# Substitutions in a nanobody against ribosomal protein bS6

The starting design is a 122-residue nanobody modelled against the strands and adjoining loops of small ribosomal subunit protein bS6 from Candidatus Collierbacteria. All structures and effects on binding are computed rather than measured.

Target: METQYELIALFPTKMNDIMAEKTLADLSKASKFKVVEVDKWGIKQLAYPIKKETKAYYLRLVIEGGDTKTLANSLKLDESLLRHLLVKSDAKVPAKKAVKVGKETK

Starting design: QVQLQESGGGLVQAGGSLRLSCAAAGRTSSIVETGWFRQAPGKEREFVGTMILEVGLLYYADSVKGRFIISRDNAKNTVYLQMNSLKPEDTAVYYCAASGRLRGYSPNYDYWGQGTQVTVSS

Co-folded model of the target and the binder:
């Protein structure tokens, strides 16, 4: 069983969502990760300002099998992100379809 | 490894406000998420709200959404729960909890405080 990680990335609200997803997936794959799940959380109010922004576009990926050090370095160098969080997953996340809408209320 | 201490509880009239604090000590750099739970007499412990600290993401229980606000200070070792428009139904012991993993609504957080009593009188 491959080790899974949760990658949460914050982009400026002006960032195109297709471009944000591609950026994050490409960085993950370049670091040898398989992308298991993509969850578009959308624009959310920040609990505190980040780089003087009060809102951000949130994107969550579940990824597995890659090199976390390489990915962390690549994320730090990518100028399109406001912030990221890479955390080991506590339990394997069930696969979910990336294009499904409205799942937060069920 | 991580010690949590709640403070700020007390007696308040309905419609009033209180601010709870959760101070963390020990290996605080390992904490990813800090949340609040509460337990009223004779009831199960219930989720109140949580923050994923580094990315500033908040979740709240429906019963408190719009009334309670989770925040943290610049030191990042203290998380607050601002409770506004308090109701008698909010009377409970309030606990803070922390984890080095994402937990969300789940009560399986790794570290827990001792709790602080909040009593809302009508």
């Amino acid at each position: 069983m491959e080790t899974q990680y949760e990658l949460i990335a914050l982009f400026p609200t002006k960032m195109n969502d297709i471009m944000a997803e591609k950026t994050l997936a490409d960085l993950s794959k370049a670091s040898k990760f398989k992308v298991v799940e993509v969850d578009k959380w959308g624009i959310k109010q920040l609990a505190y300002p980040i780089k003087k922004e009060t809102k951000a576009y949130y994107l969550r990926l579940v990824i597995e099998g890659g090199d976390t050090k390489t990915l962390a370095n690549s994320l730090k160098l990518d100028e399109s992100l406001l912030r990221h969080l890479l955390v080991k997953s506590d339990a394997k996340v069930p696969a979910k379809k990336a294009v499904k809408v409205g799942k937060e209320t069920k | 490894q991580v010690q949590l201490q709640e403070s700020g509880g007390g007696l308040v009239q309905a419609g009033g406000s209180l601010r709870l604090s959760c101070a963390a000590a020990g290996r605080t750099s390992s904490i990813v998420e800090t949340g609040w739970f509460r337990q009223a007499p004779g009831k199960e412990r219930e989720f109140v709200g949580t923050m994923i600290l580094e990315v500033g993401l908040l979740y709240y229980a429906d019963s408190v959404k719009g009334r309670f606000i989770i925040s943290r200070d610049n030191a990042k070792n203290t998380v607050y729960l601002q409770m506004n428009s308090l109701k008698p139904e909010d009377t409970a012991v309030y606990y803070c909890a922390a984890s080095g993993r994402l937990r969300g609504y789940s009560p399986n957080y790794d570290y827990w405080g001792q709790g602080t009593q909040v009593t809302v009188s009508s």

The binder's CDR2 rests Val55 on target Ile8, Leu10 and Tyr58, and pairs the backbone of Gly56 with that of target Ala47. Its CDR3 meets target Glu6, Val87, Lys88 and Asp90. Numbering is sequential along each chain and follows no antibody scheme. Each variant is made from, and compared with, the incumbent, the best design so far.

1. I52V shortens a side chain grazing target Ile8 and Leu85, while R103L replaces the salt-bridge partner of target Asp90. Predicted engagement of the target wanes. The valine grazes only Leu85 and the leucine finds no steady partner. The lost bridge may be responsible, but neither substitution is isolated.

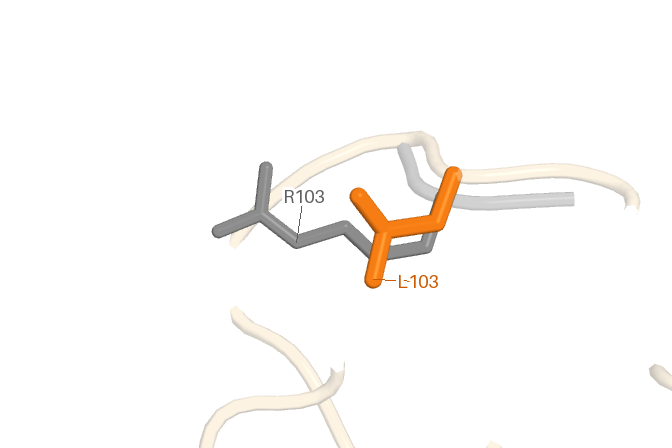
R103L, with the old binder laid onto the new pose, shows the old side chain in gray and the new in orange, with no target residue (blue elsewhere) near enough to draw. Throughout, dashed lines are the polar contacts of just the one model drawn; the description keeps to bonds found in a majority of the models.

2. V55I alters the contact with target Ile8, Leu10 and Tyr58, and L57I that with Trp41, Lys44 and Tyr58. The result is predicted to be a far worse binder. No reliable pose emerges, so contacts cannot explain the loss.

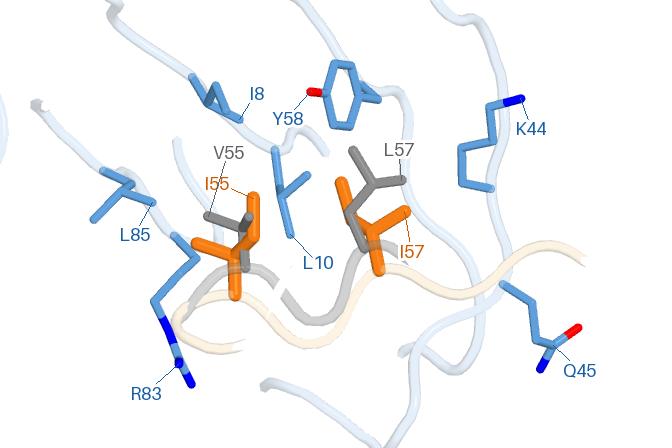
V55I and L57I with target Ile8, Leu10, Lys44 and Tyr58.

3. G56R replaces the glycine paired with target Ala47, and R103M the arginine bridging to target Asp90. Together they make the modelled nanobody bind worse. The pose shifts and the methionine has no steady contact. The new arginine keeps the backbone bond and reaches target Tyr48, Pro49 and Ile50, but nears Arg83. Charge repulsion, the lost bridge or both may be to blame.

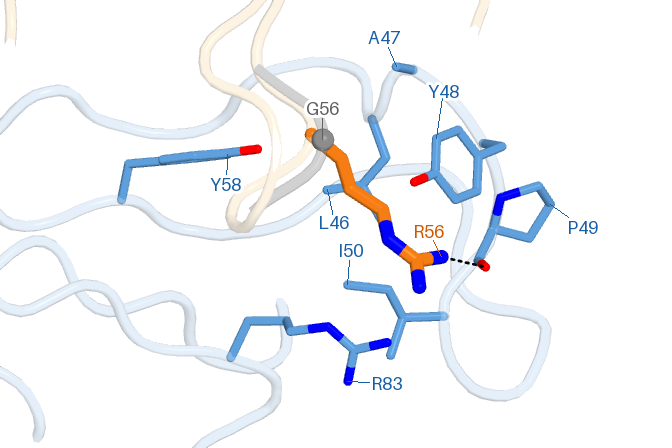
G56R with target Ala47, Tyr48, Pro49, Ile50 and Arg83.

4. G100R changes a glycine brushing target Val87, and Y105P a tyrosine with no lasting target contact. In short, better binding is expected, and both enter the incumbent. Neither gains contacts, although binder Arg101 now lies against target Asp90 and binder Arg72 loses its hydrogen bond to target Tyr48. Removing glycine and adding proline may stiffen CDR3, but their contributions cannot be separated.

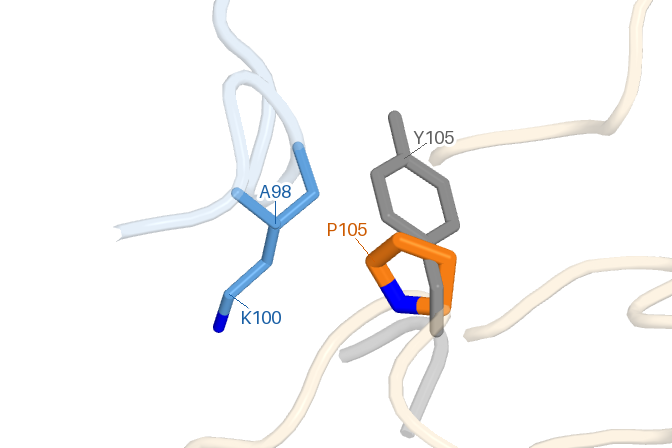
Y105P with target Ala98 and Lys100.

5. L57Y replaces a leucine lying against target Trp41, Lys44, Tyr58 and Val101. The computed interface binds better, and the substitution is kept. The tyrosine retains the first three contacts and adds a backbone hydrogen bond to Tyr58, as does binder Gly56, while binder Ile52 reaches Trp41. A broad ring probably suits this aromatic patch.

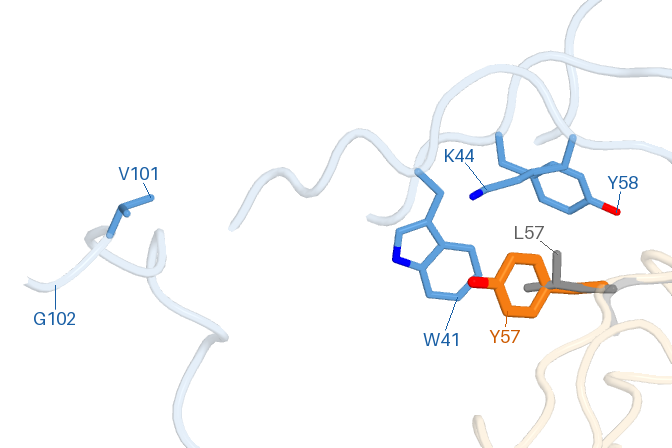
L57Y with target Trp41, Lys44, Tyr58 and Val101.

6. V55F enlarges the valine seated among target Ile8, Leu10, Tyr58 and His84. Predicted engagement falls sharply. The ring reaches target Arg83 and Leu85 but leaves Tyr58, the pose moves, and the backbone pairing with target Ala47 breaks. Phenylalanine seems too bulky for this site.

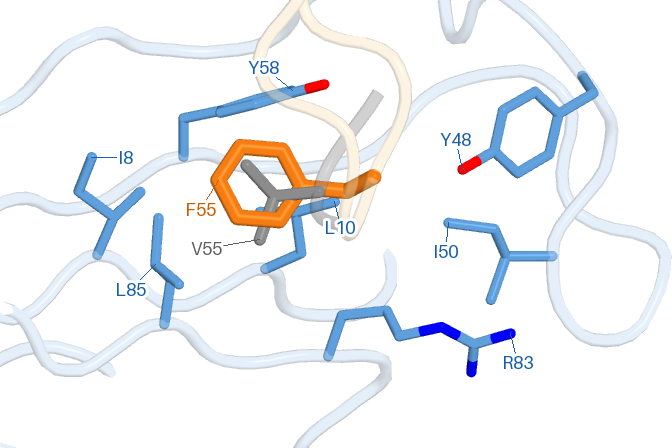
V55F with target Ile8, Leu10, Tyr58, Arg83 and Leu85.

7. G56A adds a methyl group where the binder's backbone bonds to target Ala47 and Tyr58. The prediction is a better binder, which becomes the incumbent. Alanine keeps both bonds and nestles against target Leu46, Ala47 and Tyr48, although binder Tyr57 loses its backbone bond. The methyl probably fills a small gap and may also steady the loop.

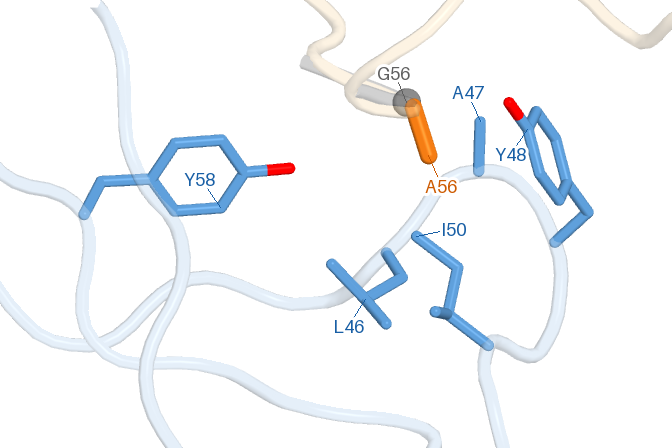
G56A with target Leu46, Ala47, Tyr48 and Tyr58.

8. L102Q puts an amide in place of the leucine resting on target Glu6 and Val87. This makes the modelled nanobody bind far worse. Glutamine only skims target Glu6 and Trp41, the pose shifts, and binder Val55 loses some packing. The leucine's nonpolar surface appears to anchor CDR3.

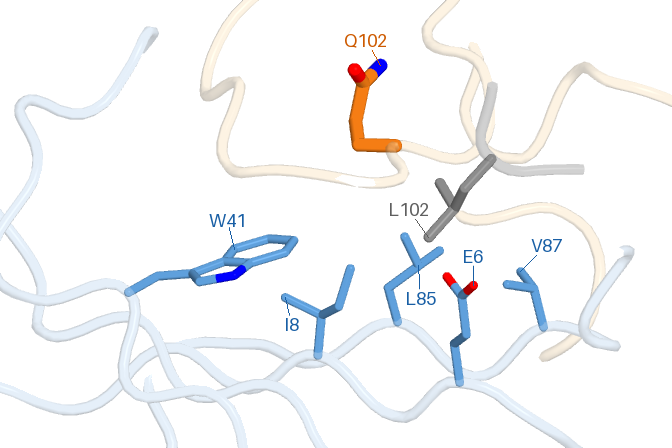
L102Q with target Glu6, Trp41 and Val87.

9. A56P replaces the alanine that touches target Leu46, Ala47 and Tyr48. In brief, much weaker binding is expected. Proline contacts target Ala47, Tyr48 and Ile50, but the backbone pairing with Ala47 disappears. Proline has no amide hydrogen to donate and restricts the backbone, which likely explains the loss.

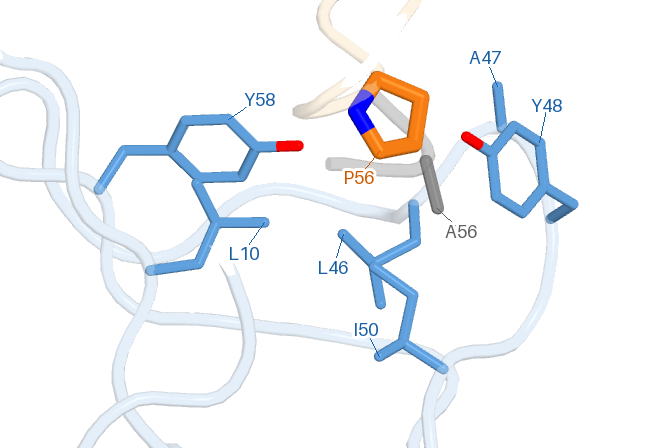
A56P with target Leu46, Ala47, Tyr48 and Ile50.

10. L102F enlarges the leucine on target Glu6 and Val87, while R103G removes the side chain bridging to target Asp90. The computed interface binds far worse. Phenylalanine adds target Ile8 and Leu85 in a shifted pose, and glycine holds no steady contact. Crowding, a looser loop or the missing bridge could each contribute.

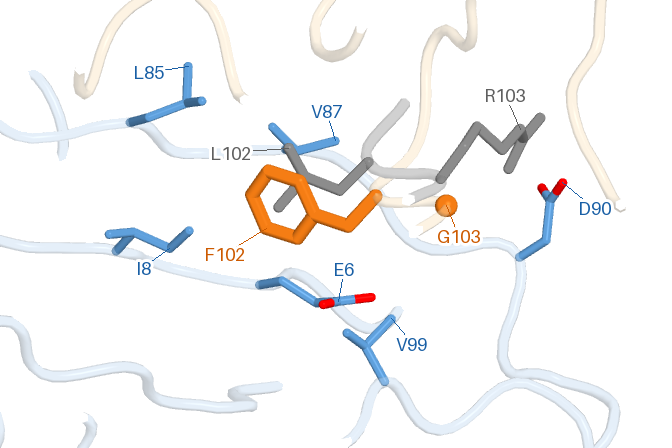
L102F and R103G with target Glu6, Ile8, Leu85, Val87 and Asp90.

11. V32L lengthens a CDR1 residue that just reaches target Val87. Predicted engagement drops steeply. Leucine now presses on Val87, but binder Arg101 loses target Lys88 and binder Leu102 loses target Glu6. The added bulk may push CDR3 out of place.

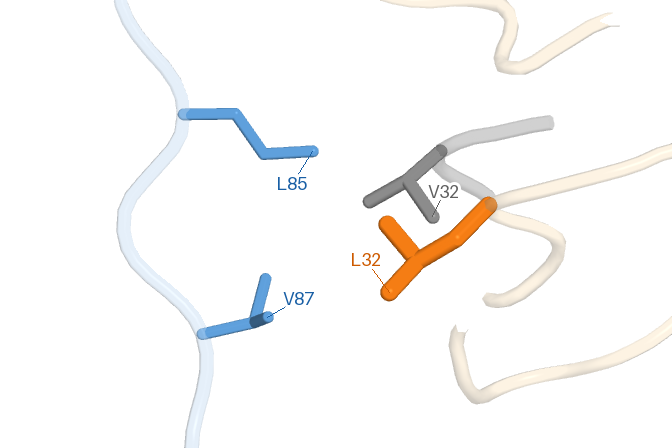
V32L with target Leu85 and Val87.

12. L53V changes a residue whose backbone bonds to target Tyr48. The variant is predicted to be a worse binder. That bond survives, but binder Met51 leaves target Ala47. Branching next to the backbone may disturb CDR2, though the contacts offer little explanation.

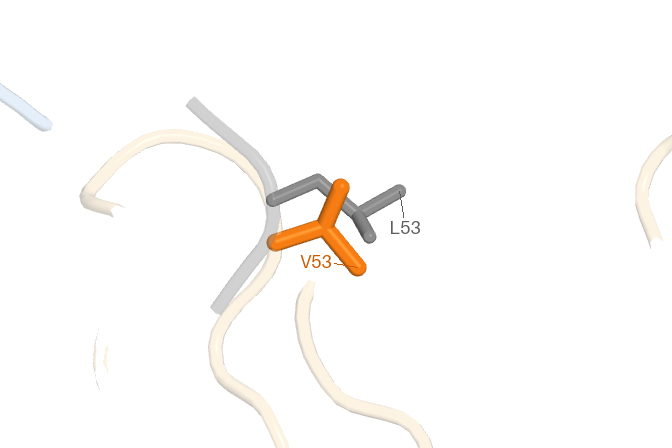
L53V, with no target residue near enough to draw.

13. V55F is tried with binder Ala56 now present and the valine touching target Ile8, Leu10, Tyr58, His84 and Leu85. It again makes the modelled nanobody bind far worse. The ring trades His84 for Arg83, the pose moves, and binder residues 53 to 55 each lose a backbone hydrogen bond. Excess bulk remains the likely cause.

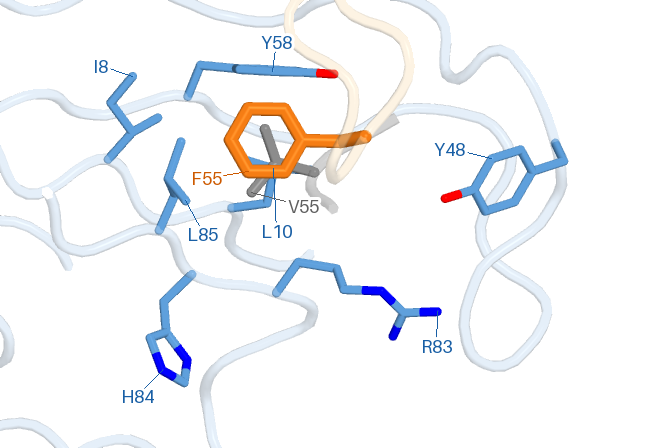
V55F with target Ile8, Leu10, Tyr58, Arg83, His84 and Leu85.

14. L102R places a positive charge where leucine meets target Glu6 and Val87. Put simply, worse binding is expected. Arginine forms a salt bridge with Glu6, but gives up Val87 and approaches the like charge of target Arg60. The bridge apparently cannot replace nonpolar packing.

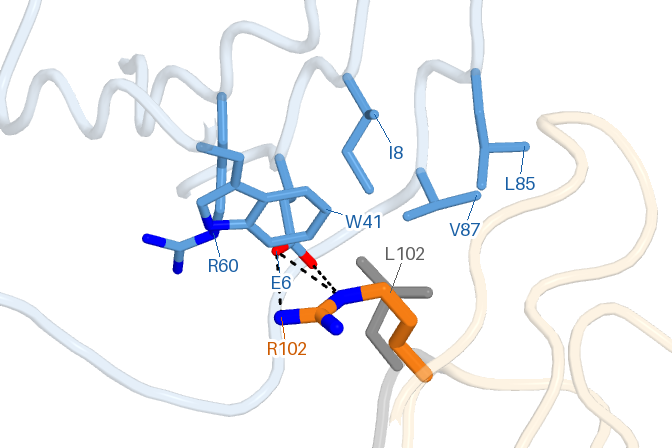
L102R with target Glu6, Arg60 and Val87.

15. E54Q neutralizes the glutamate that forms a salt bridge with target Arg83. The computed interface binds about as well, and the incumbent stays. Glutamine keeps the backbone bonds to target Tyr48 and Arg83, bonds to the His84 backbone and touches Leu85. Either the bridge contributes little or these contacts compensate.

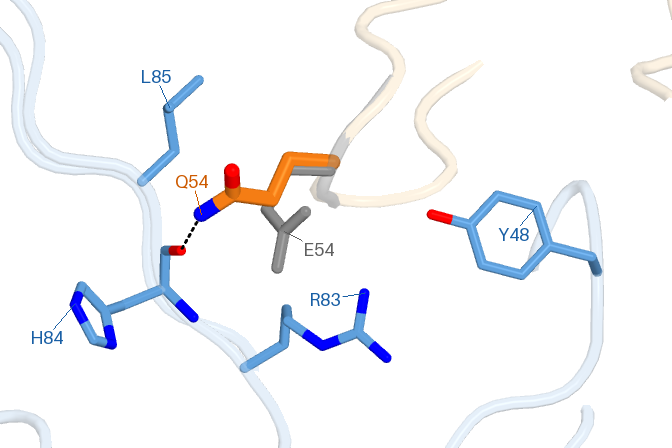
E54Q with target Tyr48, Arg83, His84 and Leu85.

16. A56E puts an acid in place of the methyl against target Leu46, Ala47 and Tyr48. Predicted engagement weakens greatly. There is no dependable pose to inspect, but a carboxylate would plausibly be costly to bury in this snug, largely nonpolar spot.

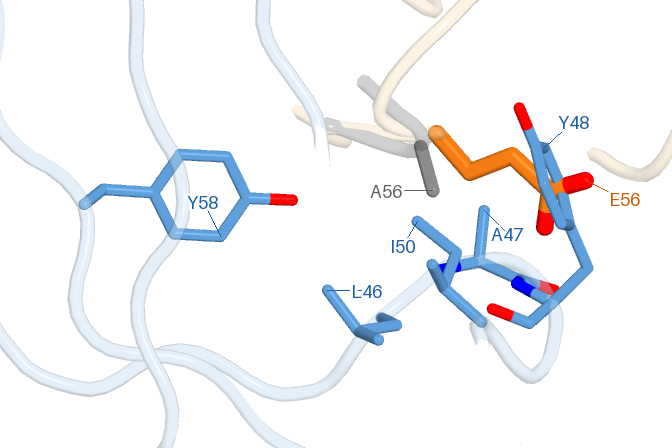
A56E, laid onto the earlier design's pose, with target Leu46, Ala47, Tyr48 and Ile50.

17. Y57I removes the ring lying on target Trp41 and Tyr58. The prediction is a far worse binder. Isoleucine touches both and adds target Ile8, yet binder Met51, Glu54 and Val55 each lose a contact. The flat ring probably seats CDR2 better than a side chain branched next to the backbone.

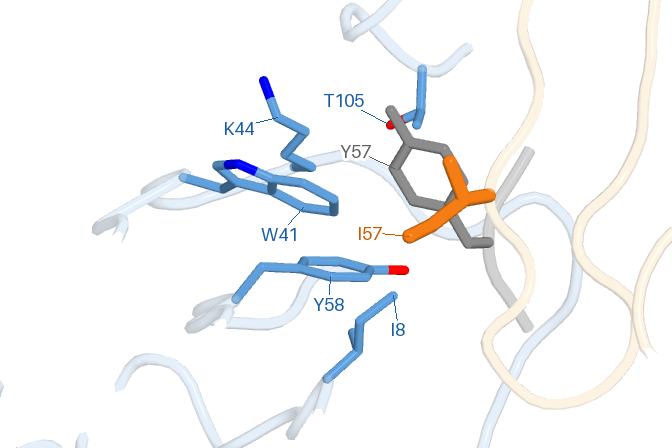
Y57I with target Ile8, Trp41, Lys44 and Tyr58.

18. R101Y replaces an arginine lying against the like-charged target Lys88. The modelled nanobody binds much as before, and the substitution is not kept. Tyrosine spreads over target Lys88, Ser89 and Asp90, while binder Leu102 loses target Val87. Gains and losses may cancel.

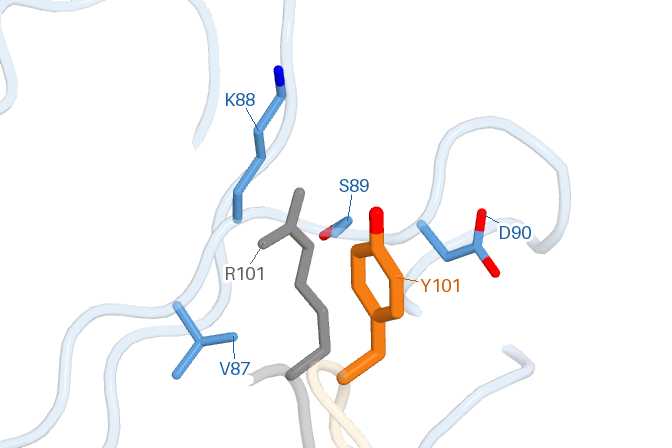
R101Y with target Val87, Lys88, Ser89 and Asp90.

19. E54Y exchanges the glutamate bridging to target Arg83 for an aromatic residue. In short, little change in binding is expected, and the incumbent stands. Despite a shifted pose, tyrosine lies against Arg83 and preserves the backbone bonds to it and to target Tyr48. The backbone seems to matter more here than the charge.

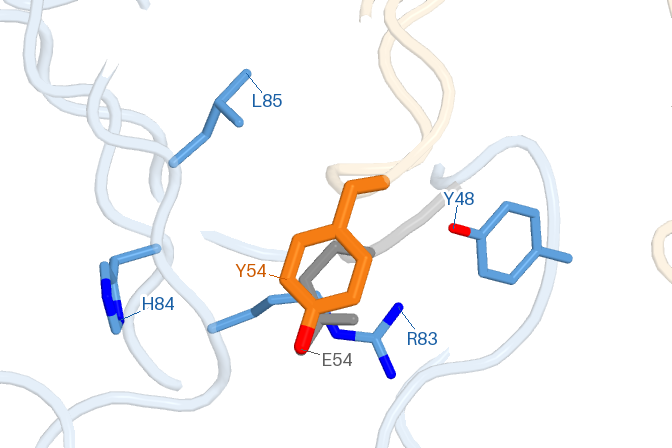
E54Y with target Tyr48, Arg83, His84 and Leu85.

The best design overall is variant 7, carrying G56A, L57Y, G100R and Y105P. Its interface is modelled with confidence, and it is predicted to bind far better than the starting design.

Final design: QVQLQESGGGLVQAGGSLRLSCAAAGRTSSIVETGWFRQAPGKEREFVGTMILEVAYLYYADSVKGRFIISRDNAKNTVYLQMNSLKPEDTAVYYCAASRRLRGPSPNYDYWGQGTQVTVSS

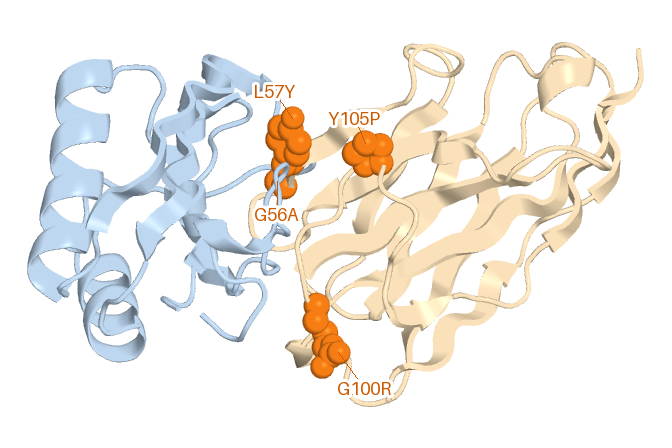
The final complex, with the target in pale blue, the binder in pale orange and the side chains that differ from the start as orange spheres.

## What this target wants from a binder

The predictions favor a closely fitted CDR2 with its backbone hydrogen bonds intact. They prefer a compact valine at binder position 55, on the target's hydrophobic patch of Ile8, Leu10 and Leu85; alanine at 56, paired with target Ala47; and tyrosine at 57, against target Trp41 and Tyr58.

In CDR3 they favor leucine at 102, on target Glu6 and Val87, over glutamine or arginine. Binder Arg100 and Pro105 help when introduced together. Binder Arg103, which bridges to target Asp90, seems worth keeping, although it is never changed alone. There is more freedom at binder position 54, which accepts glutamine or tyrosine, and at 101, which accepts tyrosine.

The predictions disfavor a binder with phenylalanine at 55, proline or a long charged side chain at 56, isoleucine at 57, valine at 53 or leucine at 32. Several of these gain a local contact while neighbors lose theirs, so each substitution is best judged by how the whole interface sits.